Engineer: The site on our target, a bacterial DinB-like domain-containing protein, is mostly loop, with charged groups, hydrophobic side chains and bare backbone close together. A binder has to complement them all while displacing water.

The target sequence is: MFLEDFRRTIESSAERLRSITEEQSETGRAEGKWSPKEIVGHLIDSAANNHQRFVRGQFSENMVFPGYDQNQWNEVQQYARESWPLLVELWRLYNLHLLHVMSCADREKLKRSHGEHSLNKIAWELVGEKEPATLEYVMRDYVEHLKHHLSQIFGDSV

The starting minibinder, 71 residues long, is: QKTLEERMTYLKEAAEIVIALKKLKESGEEPPPGFDYSPEDIPAAIESAEARLRRLAKRIKEEFGIEPEYV

Computed backbone of the complex, before any changes:
Amino acid sequence: MFLEDFRRTIESSAERLRSITEEQSETGRAEGKWSPKEIVGHLIDSAANNHQRFVRGQFSENMVFPGYDQNQWNEVQQYARESWPLLVELWRLYNLHLLHVMSCADREKLKRSHGEHSLNKIAWELVGEKEPATLEYVMRDYVEHLKHHLSQIFGDSV
Amino acid sequence: QKTLEERMTYLKEAAEIVIALKKLKESGEEPPPGFDYSPEDIPAAIESAEARLRRLAKRIKEEFGIEPEYV
């Protein structure tokens, strides 16, 4: 259900991202805001970190995942030195793999309620420390965060 | 399965999250270590947290017929 929406989001957004030139991808949207290339780089970092959460969450007893410093990751990755078409394809392919991981996950594991988690720190839509949460929530939350950033690039709701 | 007491606990936490994010926005400080998002994301994070607070309050009203006090 949300996986079909995620697939459509990946494919349709990849088409829109490809229509952006290298120059446009490096142009800031406003003072102090990320360029499209910085946003896609952040989404690749988000994919990398959540890939581990989606996999580990299927066999760990809890959902206590480490956070990561987005600015330090962006700085170290040097995305500005990579070509825009390469970054768009990396983003698309990595998210298709995440979709595969999500689609293959056991339904019982996705819906298992976890009382111990770090979603009060690492979720996009934060969950209180005392409120139980599921791996399915982590997956849906990842997609919403991804849509938020794509909307920043496109200037409309994704 | 969830009791009113449990639901009110979750609502209280959600309200505390909104307050904490608004304080970060006002101060301009970096989020504490262990958080995934940057200061640039705080305004969107506040909107998301407020939406969640509203959904939790709505669930309490629907399940128990009570308007919760969290505003």

Analyst: Every structure and binding outcome here is a computed prediction, not an experimental measurement.

Engineer: Take L21Y+D36I. Binder Leu21, in helix 1, rests on target Leu126. The binder's loop residue Asp36 forms a salt bridge with target Arg53, hydrogen-bonds to the target's Tyr68 backbone and Gln70, and touches its Tyr68 and Ile122. Does this pair sacrifice predicted binding strength?

Analyst: Yes, a great deal, so the starting design remains the incumbent, our best so far. The candidate cannot be placed reliably on the target. Isoleucine cannot make aspartate's polar side-chain bonds, a plausible cause, but the bulkier tyrosine may contribute.

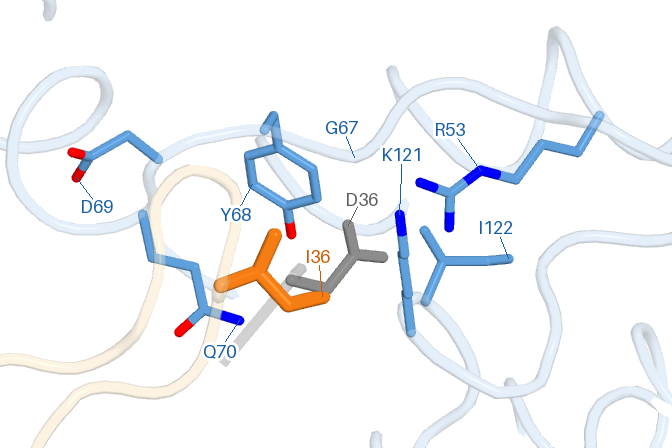
Binder replacement D36I is overlaid on the earlier design's pose, with the old side chain gray, the new one orange, and target residues, including Arg53, Tyr68, Gln70 and Ile122, blue. The close-ups each come from a single predicted structure, whose polar contacts are dashed; the text goes by what most predictions agree on, which may be fewer bonds.

Engineer: In Y37H+E50K, the binder's original loop residue Tyr37 touches target Leu126, while its Glu50, in helix 2, has no lasting contact. True or false: relative to the incumbent, this would favor binding.

Analyst: False; predicted binding is essentially unaffected, and the incumbent stays. Binder His37 keeps the contact and adds target Trp124, hydrogen-bonding to its backbone. Binder Asp41 gains a hydrogen bond to target His148, and the new lysine finds no partner. The extra contacts bring no evident benefit.

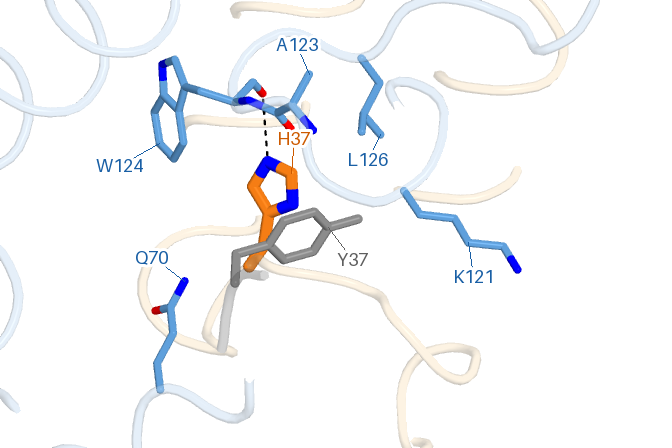
Binder replacement Y37H is shown with target Gln70, Lys121, Ala123, Trp124 and Leu126.

Engineer: E40M replaces binder Glu40 in helix 2, which pairs with the target's Arg29 and lies against its Lys33. I need a binder at least as good as the incumbent. Does this candidate clear that bar?

Analyst: Yes, it is predicted to match the incumbent, which we keep. Methionine retains the contact with target Lys33 but gives up the salt bridge, suggesting that this charge pair contributes little.

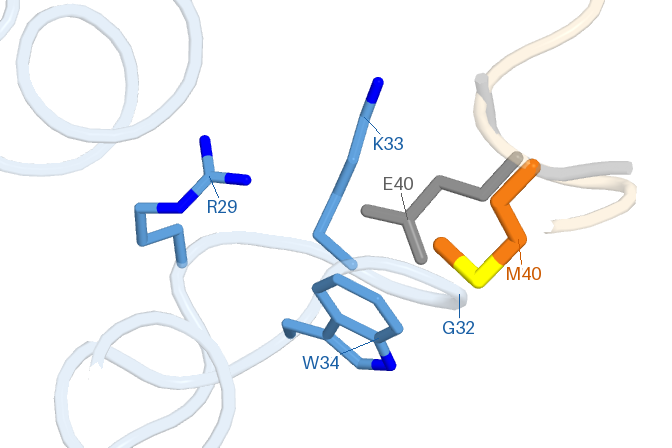
Binder replacement E40M is shown with target Arg29, Gly32, Lys33 and Trp34.

Engineer: Binder Gly34, in the loop, grazes target Gly67, Lys121 and Ile122, and binder Pro39, in helix 2, grazes target Asn71. If G34F+P39A went in, would the complex be more or less stable?

Analyst: Less stable in the prediction, so neither is kept. Phenylalanine only brushes the same residues, and alanine has no persistent contact. Binder Tyr37 actually gains hydrogen bonds to the backbone of target Ala123 and Trp124, so contacts do not explain the decline. Glycine and proline may support the local backbone shape.

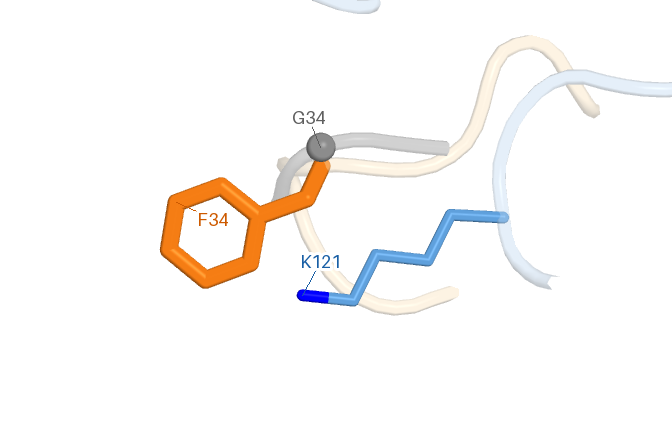
Binder replacement G34F is shown beside target Lys121.

Engineer: Binder Ser48, in helix 2, hydrogen-bonds to target Glu125. Would swapping the incumbent for the S48N candidate improve our hit?

Analyst: Yes, it is a predicted improvement and becomes the incumbent. Asparagine lies against target Trp124 and Glu125 and hydrogen-bonds to the tryptophan's backbone. The larger side chain probably fits this stretch of loop more closely than serine does.

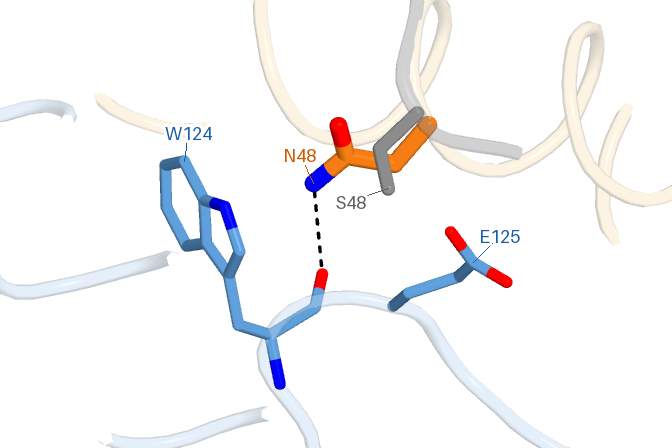
Binder replacement S48N is shown with target Trp124 and Glu125.

Engineer: F35R+A45L changes the binder's loop residue Phe35, which leans on target Lys121, and binder Ala45 in helix 2, which has no regular partner. Would it bind less well than the incumbent?

Analyst: No, it is predicted to bind better, and both replacements join S48N in the incumbent. Binder Leu45 reaches target Trp124, while binder Arg35 still lies against target Lys121 despite their like charges. Covering the tryptophan ring with leucine is an appealing explanation, but neither replacement appears alone, so the credit cannot be assigned.

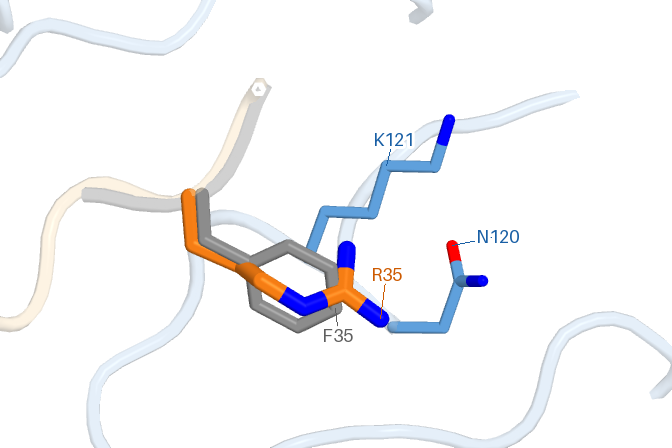
Binder replacement F35R is shown with target Asn120 and Lys121.

Engineer: Binder Lys2, in the N-terminal loop, only skims target Pro132. Does K2R sacrifice binding strength?

Analyst: No, predicted strength is preserved, and the incumbent stands. Arginine just brushes target Ser113 and Pro132, probably too lightly to matter.

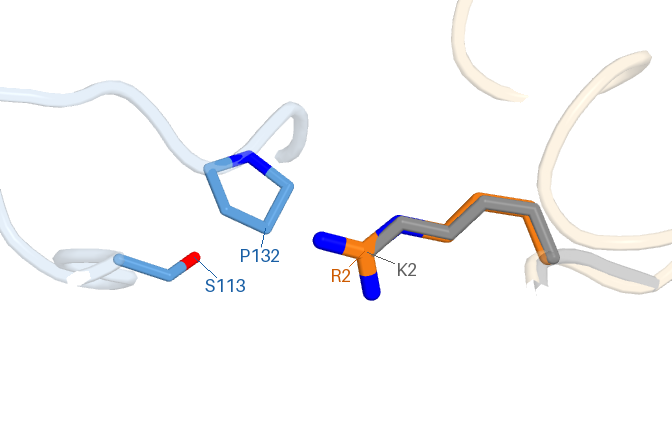
Binder replacement K2R is shown with target Ser113 and Pro132.

Engineer: L21V+R55M alters binder Leu21, which sits on target Leu126, and binder Arg55 in helix 2, which forms a salt bridge with target Glu125. True or false: relative to the incumbent, this would favor binding.

Analyst: False; it is predicted to disfavor binding strongly and is dropped. Neither new side chain keeps hold of the target. Binder Tyr37 also leaves target Leu126, and binder Ser38 and Asp41 lose target Gln70, although binder Glu40 regains target Arg29 and Lys33. Valine's shorter reach and methionine's lack of charge could both contribute.

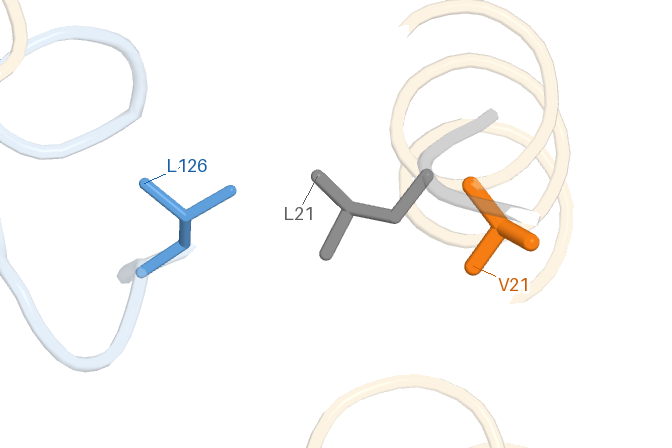
Binder replacement L21V is shown beside target Leu126.

Engineer: K2F puts a ring where binder Lys2 skims target Pro132. I need at least the incumbent's binding. Does it clear that bar?

Analyst: Yes, it matches the incumbent in the prediction, without displacing it. Phenylalanine settles against target Pro132, but with lysine, arginine and phenylalanine faring alike, this position looks peripheral.

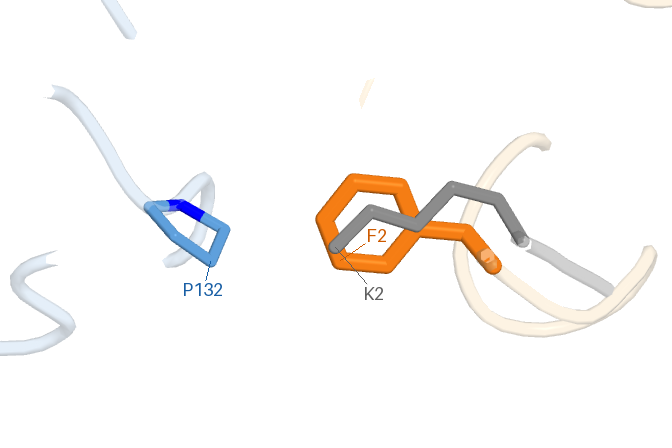
Binder replacement K2F is shown beside target Pro132.

Engineer: Binder Tyr10, in helix 1, lies across target Lys130, Glu131 and Pro132, while binder Leu56, in helix 2, scarcely reaches that glutamate. With Y10F+L56F, would the complex be more or less stable?

Analyst: About equally stable as modelled, so the incumbent remains. Binder Phe10 covers the same residues, and binder Phe56 rests on target Glu131. The tyrosine hydroxyl seems dispensable, and a hydrophobic ring may gain little beside a carboxylate.

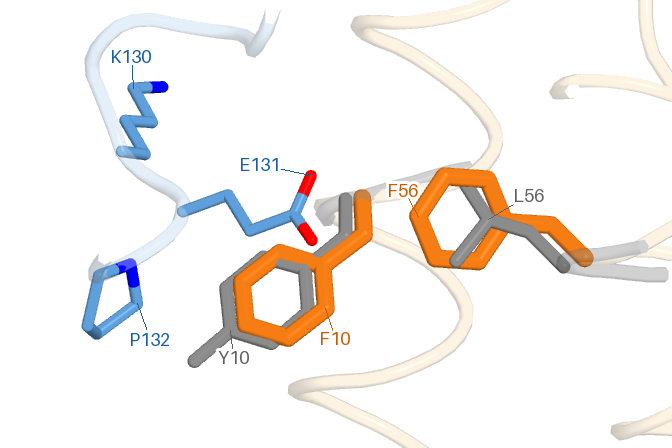
Binder replacements Y10F+L56F are shown with target Lys130, Glu131 and Pro132.

Engineer: R35K+R55M changes binder Arg35, next to target Lys121, and binder Arg55, paired with target Glu125. Would swapping the incumbent for this candidate improve our hit?

Analyst: No, it is a predicted setback and is not kept. Binder Lys35 stays against target Lys121 and hydrogen-bonds to the backbone of target Asn120, but methionine loses the salt bridge. The contacts elsewhere shift as in L21V+R55M, including the losses at target Leu126 and Gln70. That casts suspicion on the shared R55M without isolating it.

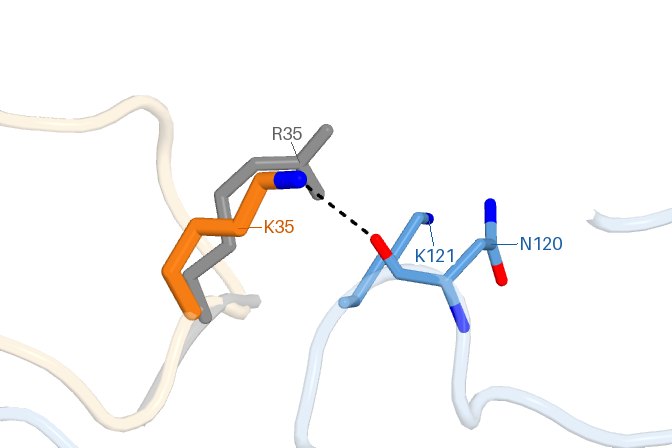
Binder replacement R35K is shown with target Asn120 and Lys121.

Engineer: Binder Arg52, in helix 2, forms salt bridges with target Glu125 and Glu131 and a hydrogen bond with target Tyr137. Would the R52V candidate bind less well than the incumbent?

Analyst: Yes, far less well in the prediction, so arginine stays. Valine still touches target Glu125 but makes none of those polar bonds, and binder Ser38 loses target Gln70. This single replacement suggests that the neighboring carboxylates need a long, positively charged partner.

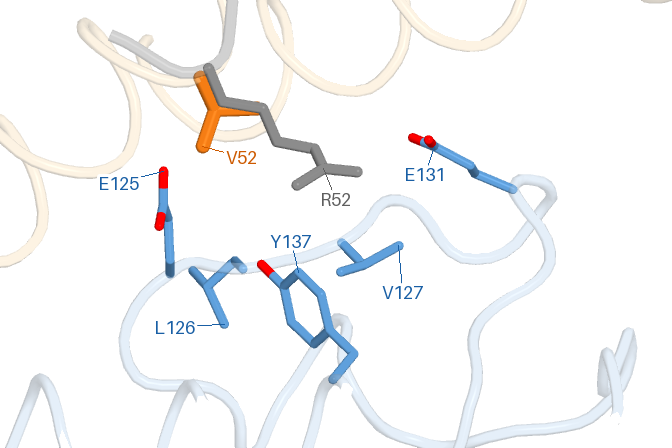
Binder replacement R52V is shown with target Glu125, Leu126, Val127, Glu131 and Tyr137.

Engineer: Y10F alone removes the hydroxyl from binder Tyr10, which spans target Lys130, Glu131 and Pro132. Does it sacrifice binding strength?

Analyst: No, computed strength is preserved, and the incumbent is unchanged. Phenylalanine keeps those contacts, supporting the idea that the ring does the work.

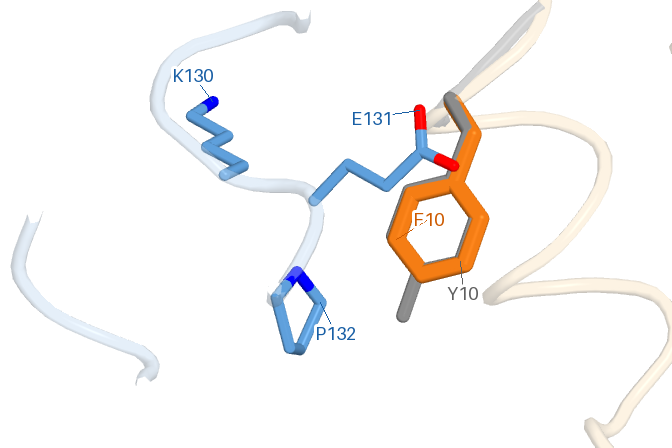
Binder replacement Y10F is shown with target Lys130, Glu131 and Pro132.

Engineer: Binder Glu13, in helix 1, nestles against target Gly128 through Lys130 and hydrogen-bonds to the backbone of target Glu129, Lys130 and Glu131. Binder Arg35 touches target Lys121. True or false: relative to the incumbent, E13S+R35Q would favor binding.

Analyst: False; it is expected to disfavor binding and is set aside. Serine only grazes that loop, while glutamine keeps target Lys121. Binder Asp36 gains a backbone hydrogen bond to that lysine, but binder Tyr37 loses target Leu126 and binder Arg52 loses target Tyr137. Serine probably cannot replace a carboxylate that gathers backbone amides, though R35Q may share the blame.

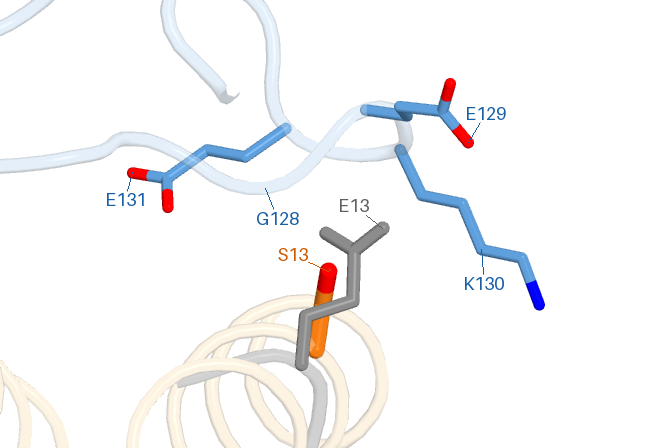
Binder replacement E13S is shown with target Gly128, Glu129, Lys130 and Glu131.

Engineer: Y10T+I17L changes binder Tyr10, over target Lys130 through Pro132, and binder Ile17, also in helix 1, against target Leu126. My bar is still the incumbent. Does this candidate clear it?

Analyst: No, it is predicted to fall short, so neither is adopted. Threonine keeps only target Glu131, while leucine touches target Leu126 and Val127. Binder Thr9 loses target Lys130, and binder Arg52 loses target Tyr137. Since phenylalanine is tolerated in place of the tyrosine, the missing ring is a likely cause, though I17L cannot be excluded.

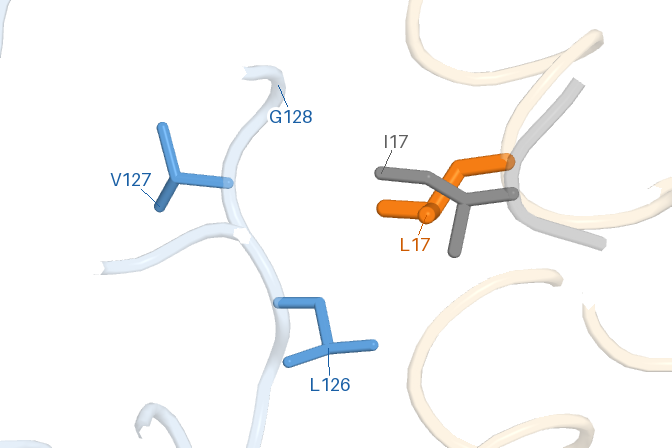
Binder replacement I17L is shown with target Leu126, Val127 and Gly128.

Engineer: In the incumbent, binder Asn48 hydrogen-bonds to the backbone of target Trp124 and touches target Glu125. If N48V went in, would the complex be more or less stable?

Analyst: About equally stable by prediction, so asparagine stays. Valine sits against both residues without that hydrogen bond, and binder Arg52 loses its bond to target Tyr137. Neither bond seems essential, and asparagine's advantage over serine may come from a snugger fit that valine also offers.

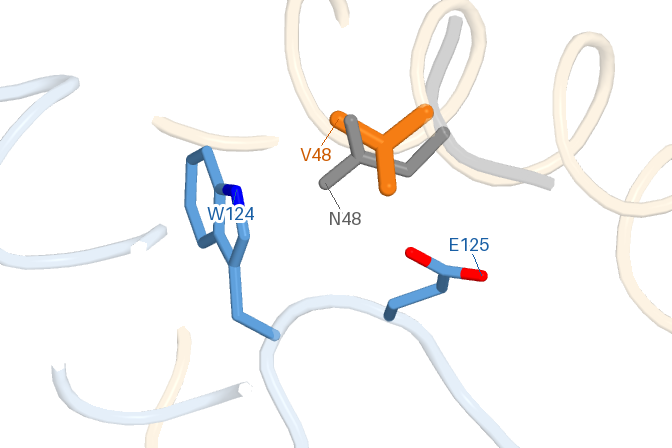
Binder replacement N48V is shown with target Trp124 and Glu125.

Engineer: Which design comes out best overall?

Analyst: The one carrying F35R+A45L+S48N. It is predicted to bind far better than the start, with a confidently modelled interface.

Its sequence is: QKTLEERMTYLKEAAEIVIALKKLKESGEEPPPGRDYSPEDIPALIENAEARLRRLAKRIKEEFGIEPEYV

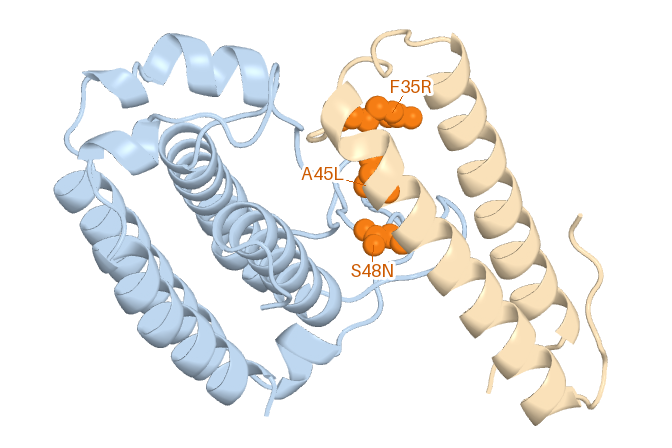
The whole final complex is shown with the target pale blue, the binder pale orange, and the side chains that differ from the start as orange spheres.

Engineer: What does this target want from a binder?

Analyst: The predictions favor long, positive side chains facing target Glu125 and Glu131, most clearly binder Arg52, probably supported by binder Arg55. Beside target Trp124, they favor asparagine or valine at binder position 48, and binder Leu45 together with Arg35.

Paired replacements suggest, less firmly, that the binder should keep an aromatic ring at position 10, carboxylates at 13 and 36 to bond with the target's backbone, and leucine at 21 to reach target Leu126. Binder positions 2 and 40 tolerate change, and an added contact does not guarantee a gain. The predictions argue against shortening the anchoring side chains, removing their charges, or replacing the binder's Gly34 and Pro39 together.